Side-Chain Chemistry of a Minibinder for a C-Type Lectin Domain

A binder for this site on a C-type lectin domain-containing protein from Pomacea canaliculata faces a mixed surface. Aliphatic side chains lie among acids, arginines and small hydroxyl groups, spread over helix, strand and loop. Covering the nonpolar parts is generally favorable, but any polar group covered with them gives up water and needs a replacement partner. All structures and binding effects described here are predictions from computer models, not measurements.

Target sequence: MNSVVLTAFAFLLLRECSGQYCRSLWTYYEGSCYIFVNENSNWHDSKSICETLRSHLVEVTSAAENNFVANIVKLHRVTSVWTGLQDFEEDGLFVFSSSLLPLQPTDYSHWQARQPDDGRGGEDCVEIYSSGEWNDNDCDDSRSYPLCEQL

Starting binder, 91 residues: QIDYLKRIFRNSSLPKPYAAALIILASIVKVAKEENKNGKSKEEVVEELEEELEEYEEELIERMKEEGKDSEEQIEELKSKFEEIKKYVRQ

Computed backbone of the complex, before any changes:
């Protein structure tokens, strides 16, 4: 493989991981590209919207990322955004919808006081408020907004 | 004019996620056109936006195929809506 081809291939890989190569209006943060969708939707529609854009609902794994998400919520002056966490298979066991891996006790979380509450039946989905706090809410609630993440 | 496009997309025959994607793309185009583009001509901005729109169109068509929502009518509706965005880009 000649050096020009190898250099171009490496550049393309870095471009996909760098914020200077996010698509127009996608915001770079720590290796990912994000877009806020200004169309309030329930969780299921929000997930489908993100997947249609070759992305997924945001999956927050650090305090820094959580603060970044909270700032997006503040910037757009909405109540909350949907994340990829849901408990469809087992009430109270939250799972990242993109990887289908469970949220572990040692993983980052920022639950609002007394959250997550007990299962009342039905599906619970996680939203993030402008404060950065997490809330488990009815997945059919349509007052929150999609926030999409793409690597 | 962007609010007009958003209403057209919401009222389309497309499934809701695709209509929402078109609304997002229209918003992306609006902001990109309104930003100061020092160092780029209007023609360069238009060309970049049209290239980006073509990539999204191909991605959405592929997604429709994966979901079994790729009837000739659905594909043509999607392409028609992308033409509406392209008209806005060229203004």

The starting binder lays its second helix across the target's Leu25, Ile35, Val37, Ile49 and Thr52. Its third helix meets the target's Arg23, Trp26 and residues 51 to 54, and its first contributes a salt bridge to the target's Glu39. Each round edits the running best, initially this starting design.

1. Carrying Ala21 to Ile, Ile23 to Val and Arg63 to Tyr, the binder is predicted to interact far more strongly than the starting design. In helix 2, Ile21 fills in against the target's Thr52 and Leu53, which alanine only grazed, and Val23 settles against the target's Glu39. In helix 3, Tyr63 gives up arginine's salt bridge to the target's Glu51 but lies across Glu51, Thr52 and Arg54. Closer packing plausibly outweighs the lost ion pair and the binder's lost Val31 contact, though no edit can be credited alone. All three are carried forward.

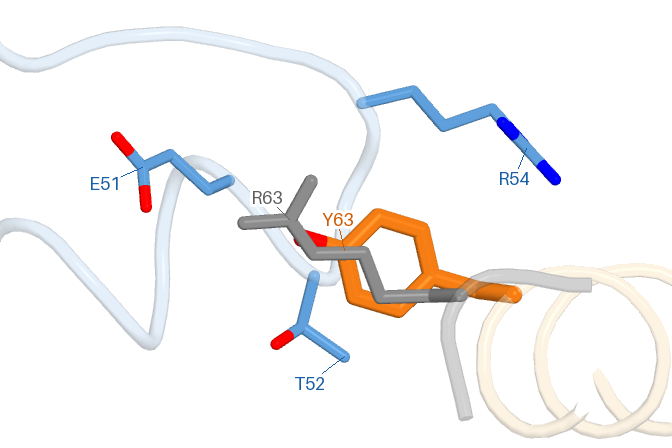
Arg63 to Tyr beside the target's Glu51, Thr52 and Arg54, with the old side chain gray, the new one orange and target residues blue. The close-ups each come from a single predicted structure, whose polar contacts are dashed; some don't hold up in repeat predictions, and the text doesn't count them.

2. For Arg10 to Ser, Pro17 to Lys, Tyr56 to Arg and Tyr63 to Asp, the predicted binding outlook is strongly negative. No reliable placement emerges, so only the former contacts can be described. Arg10 paired with the target's Glu39, Pro17 rested on its Ser48 and Ile49, and Tyr56 packed against its Arg23 and Leu53 while hydrogen bonding to Trp26. Putting charges at three packing positions may be too costly, and the set is dropped.

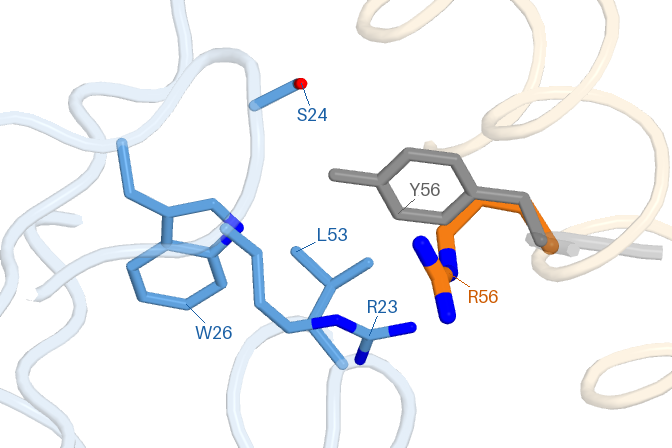
Tyr56 to Arg, with the target's Arg23, Ser24, Trp26 and Leu53.

3. With Arg10 to Asn, Pro17 to Ile and Ala20 to Met, the modelled hold on the target loosens greatly. Again the binder finds no dependable position. Asparagine cannot form the salt bridge, and the other edits enlarge compact residues that sat against the target's Ile49, possibly crowding it. The running best stands.

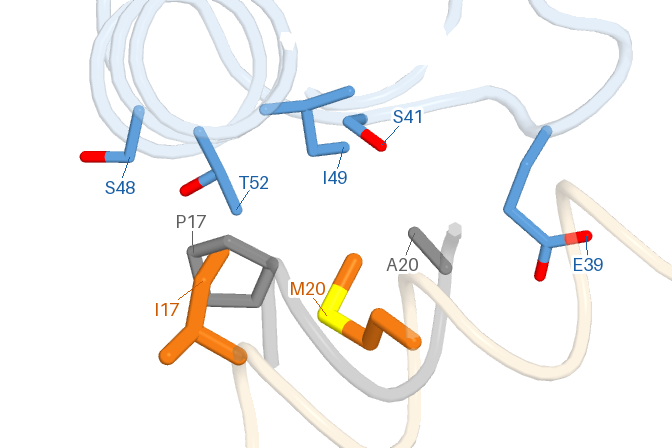
Pro17 to Ile and Ala20 to Met, with the target's Glu39, Ser41, Ser48, Ile49 and Thr52.

4. Ile28 to Met gives a binder predicted to be far looser than the running best. Both side chains, in helix 2, lie against the target's Leu25, and the binder's Ala20 even gains contact with the target's Glu39. The contacts do not explain the loss, although methionine's longer chain may fit poorly. The edit is discarded.

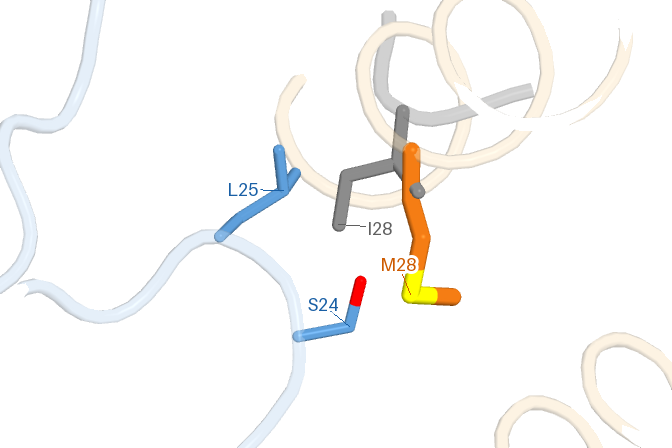
Ile28 to Met near the target's Ser24 and Leu25.

5. Pro17 to Ile, Tyr18 to Leu, Glu34 to Asn and Tyr56 to Val are expected to weaken binding severely. The model cannot place this variant with confidence. Glu34 had no steady partner, but Pro17 and Tyr18 covered part of the target's helix, Tyr18 at Thr52. Valine at 56 has neither tyrosine's reach nor its hydroxyl, which suggests that nonpolar character alone is insufficient there. None is kept.

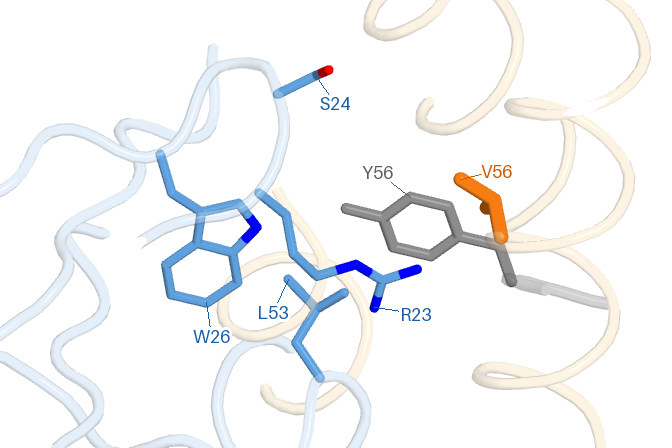
Tyr56 to Val, laid onto the earlier design's pose, with the target's Arg23, Ser24, Trp26 and Leu53.

6. With Glu52 to Gln in place, the binder is predicted to underperform the running best by a wide margin. In helix 3, glutamate leaned on the target's Ser24, whereas glutamine hydrogen bonds to it. This seemingly benign exchange does not account for the result, and Glu52 stays for the next round.

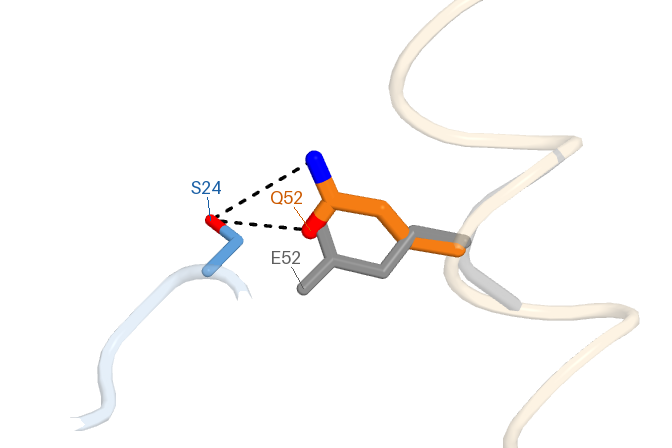
Glu52 to Gln at the target's Ser24, with the old binder laid onto the new pose.

7. Carrying Lys16 to Gln, Tyr18 to Phe and Tyr56 to Lys, the binder forms a much weaker predicted interaction. No trustworthy complex results. The edits remove the charge that paired with the target's Asp45, the hydroxyl of Tyr18 and the ring at 56, where lysine would bring a positive charge toward the target's Arg23. Their separate costs are unknown, and the set is dropped.

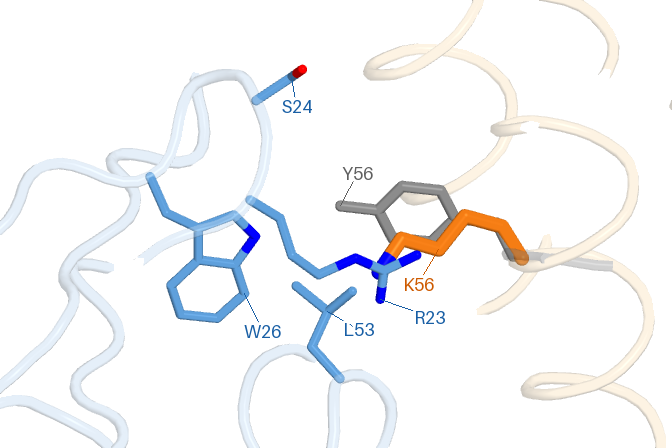
Tyr56 to Lys, laid onto the earlier design's pose, with the target's Arg23, Ser24, Trp26 and Leu53.

8. For Ile24 to Ser, the predicted outlook is positive. Isoleucine, in helix 2, simply rested on the target's Val37. Serine keeps that contact and hydrogen bonds to the target's backbone at Phe36 and Asn38, while the binder's Ala20 reaches the target's Glu39. A small hydroxyl probably satisfies backbone groups that a hydrocarbon can only cover. This edit, tested alone, joins the running best.

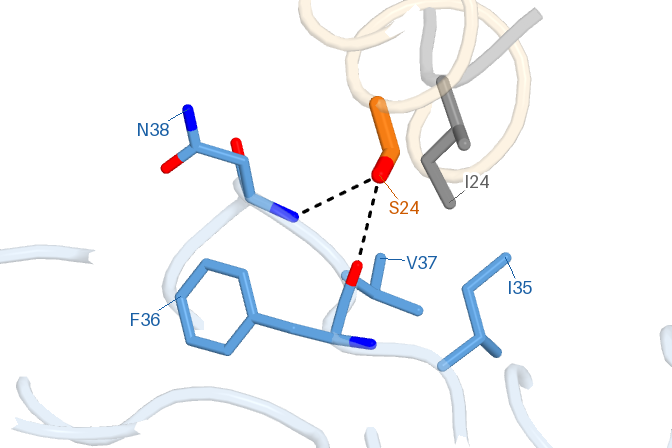
Ile24 to Ser beside the target's Ile35, Phe36, Val37 and Asn38.

9. With Lys6 to Val, Arg10 to Trp, Ile28 to Met and Leu60 to Ile, the computed hold loosens sharply. Met28 now touches the target's Ile35 as well as Leu25, and Ile60 meets its Thr52. Helix 1, however, loses the salt bridge to the target's Glu39, and neither Val6 nor Trp10 finds a steady partner. Since Met28 was predicted to be costly alone, the lost bridge need not be the cause. The running best stands.

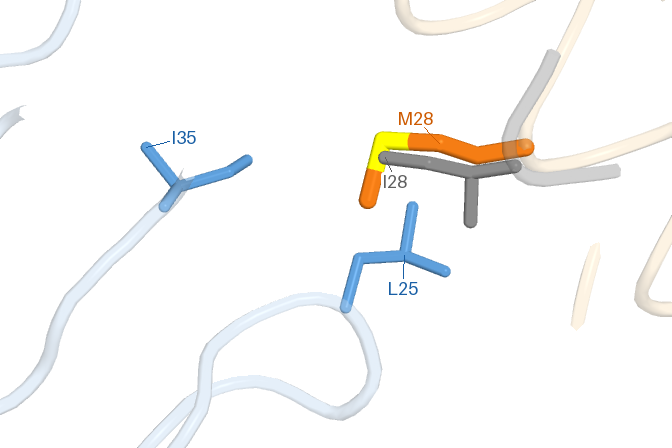
Ile28 to Met with the target's Leu25 and Ile35.

10. Ala20 to Lys, Ser27 to Gln, Leu60 to Met and Lys87 to Glu give a binder predicted to be much looser. Lys20 hydrogen bonds to the target's Ser41 and Asn40 backbone, and Gln27 to its Asn38, while Met60 and Glu87 make no lasting contact. The binder's Arg10 loses its bridge to the target's Glu39, perhaps because the lysine intrudes nearby. The new hydrogen bonds appear not to compensate, and the set is discarded.

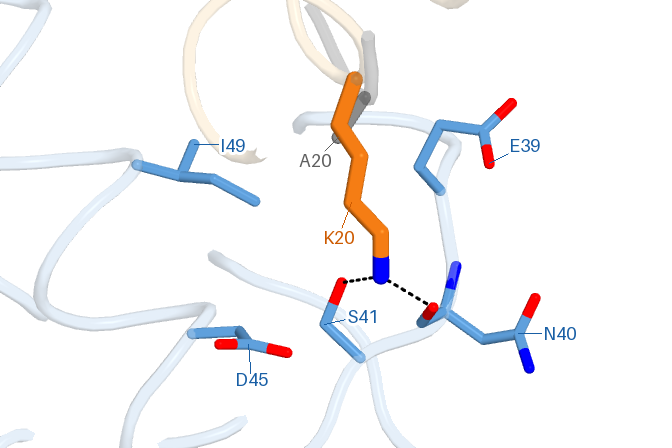
Ala20 to Lys among the target's Glu39, Asn40, Ser41, Asp45 and Ile49.

11. Ala20 to Gln, Glu62 to Arg, Tyr63 to Gln and Glu66 to Thr are expected to weaken binding greatly. Gln20 adds a hydrogen bond to the target's Ser41, but helix 3 fares poorly around the target's Arg54. Thr66 abandons a salt bridge to it, Arg62 brings a like charge close, and Gln63 retains only Thr52 among the tyrosine's partners. The binder's Tyr56 also slips off the target's Arg23. Repulsion and reduced packing may both contribute, and none of the edits is kept.

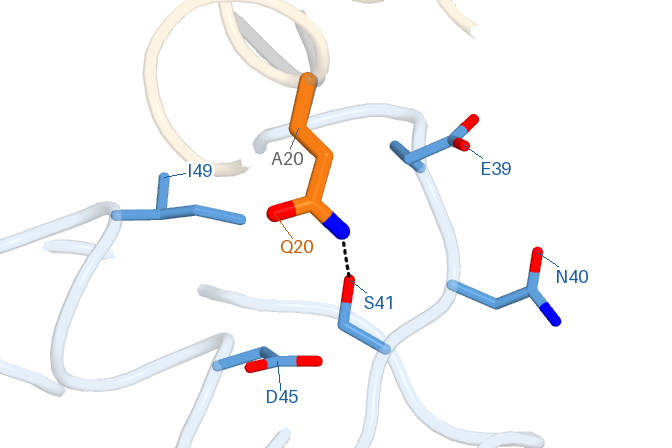
Ala20 to Gln among the target's Glu39, Asn40, Ser41, Asp45 and Ile49.

12. With Arg10 to Pro, Glu52 to Ile, Tyr63 to Ser and Glu66 to Ala in place, the binder is predicted to underperform the running best. Ile52 trades a hydrogen bond for packing on the target's Phe11, Ser24 and Leu25. Ser63 bonds to the target's Thr52 backbone but no longer covers Glu51 or Arg54. The salt bridges from positions 10 and 66 both vanish, losses that plausibly exceed the gains. The set is dropped.

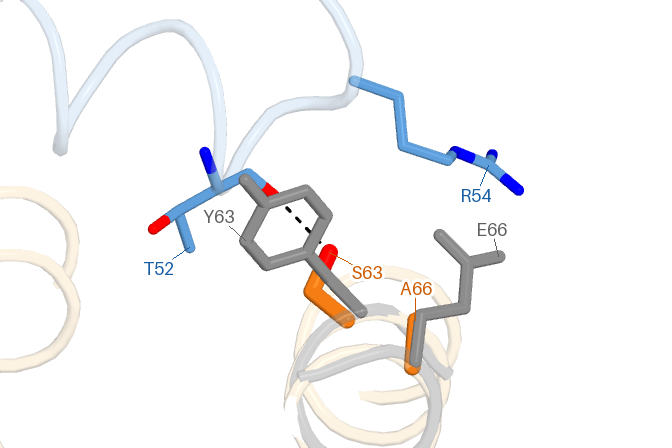
Tyr63 to Ser and Glu66 to Ala near the target's Thr52 and Arg54, with the old binder laid onto the new pose.

13. Carrying Ser24 to Leu, Glu52 to Gln, Tyr63 to Glu and Glu66 to His, the binder forms a weaker modelled interaction. Leu24 lies on the target's Ile35 and Val37 but forfeits the backbone hydrogen bonds, consistent with the preference in round 8. Glu63 takes over the bridge to the target's Arg54 from position 66, at the expense of the ring's broad contact. Gln52, already unfavorable alone, further clouds attribution. The running best stands.

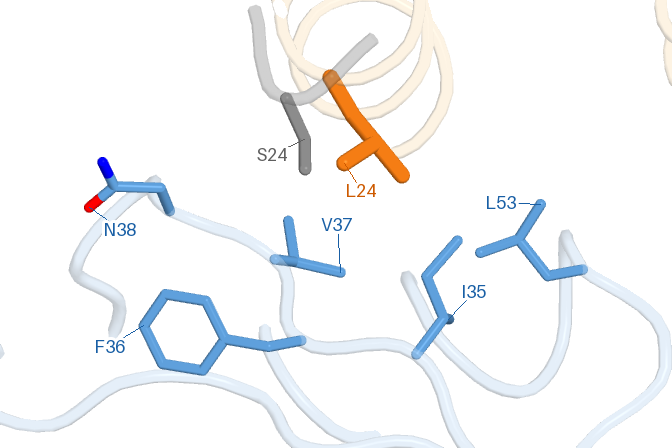
Ser24 to Leu with the target's Ile35, Phe36, Val37, Asn38 and Leu53.

14. For Ile28 to Ser, Ser41 to Leu, Glu52 to Ala and Glu67 to Gln, the predicted outlook is positive. Ser28 still touches the target's Leu25, Ala52 gives up the hydrogen bond to the target's Ser24, and Leu41 and Gln67 have no steady partners. Elsewhere, the binder's Pro17 gains the target's Thr52, and its Ser24 and Ser27 close against the target's Asn38. Smaller side chains at 28 and 52 may let helix 2 seat more closely, though neither edit is isolated. All four are carried forward.

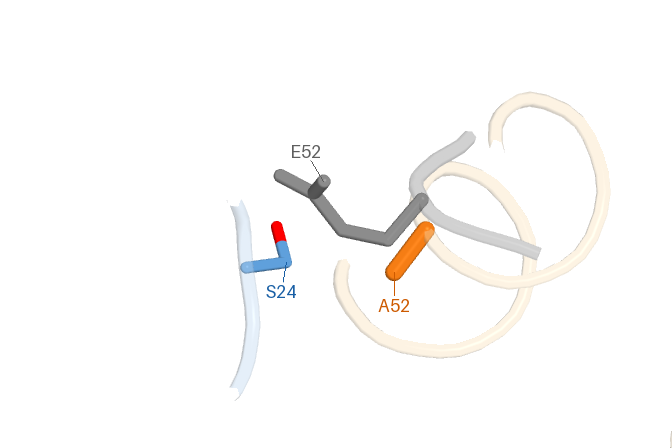
Glu52 to Ala near the target's Ser24.

15. With Pro17 to Ile, Ile21 to Tyr and Tyr56 to His, the predicted hold loosens drastically. No credible docking remains. Bulkier residues at 17 and 21 may crowd the target's helix near Thr52, and the shorter histidine may miss tyrosine's hydrogen bonds to the target's Trp26 and Ser24 backbone. The edits are discarded.

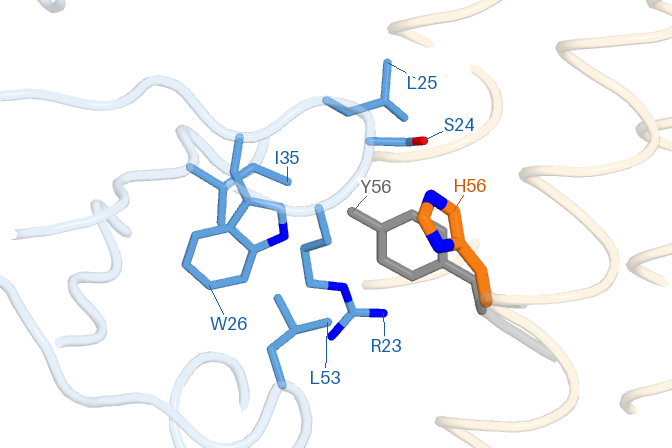
Tyr56 to His, laid onto the earlier design's pose, with the target's Arg23, Ser24, Leu25, Trp26, Ile35 and Leu53.

The best design overall is that of round 14, which also carries the edits of rounds 1 and 8. Its interface is modelled with confidence, and it is predicted to bind far better than the start.

Final binder: QIDYLKRIFRNSSLPKPYAAILVSLASSVKVAKEENKNGKLKEEVVEELEEALEEYEEELIEYMKEQGKDSEEQIEELKSKFEEIKKYVRQ

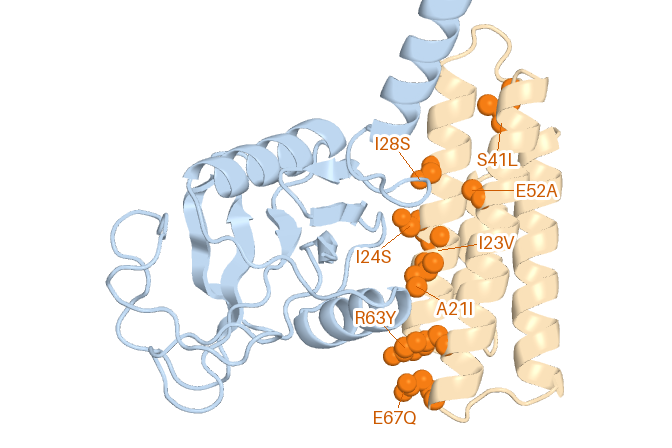
The final complex, with the target pale blue, the binder pale orange and side chains that differ from the start as orange spheres.

The predictions favor close packing on the target's helix from Ser48 to Leu53, supplied by the binder's compact Pro17 and Ala20, aliphatic Ile21 and aromatic Tyr18 and Tyr63. They also favor Tyr56, which combines packing with hydrogen bonding near the target's Arg23 and Trp26. Every variant replacing Pro17 or Tyr56 lacks a reliable pose, although neither is edited alone. Opposite the target's Phe36 to Asn38, position 24 prefers a small hydroxyl able to reach the backbone, the clearest gain from a single edit. Small residues at 28 and 52 are favored with less certainty.

Around this core, the favored design keeps complementary charges: the binder's Arg10, Lys16, Glu59 and Glu66 face the target's Glu39, Asp45, Arg23 and Arg54, respectively. The predictions argue against Met28 and Gln52 and, from combined edits only, against long side chains at 20, loss of the ring at 63 and positive charge near the target's Arg54. On this surface, an added hydrogen bond or nonpolar contact does not by itself signal better predicted binding.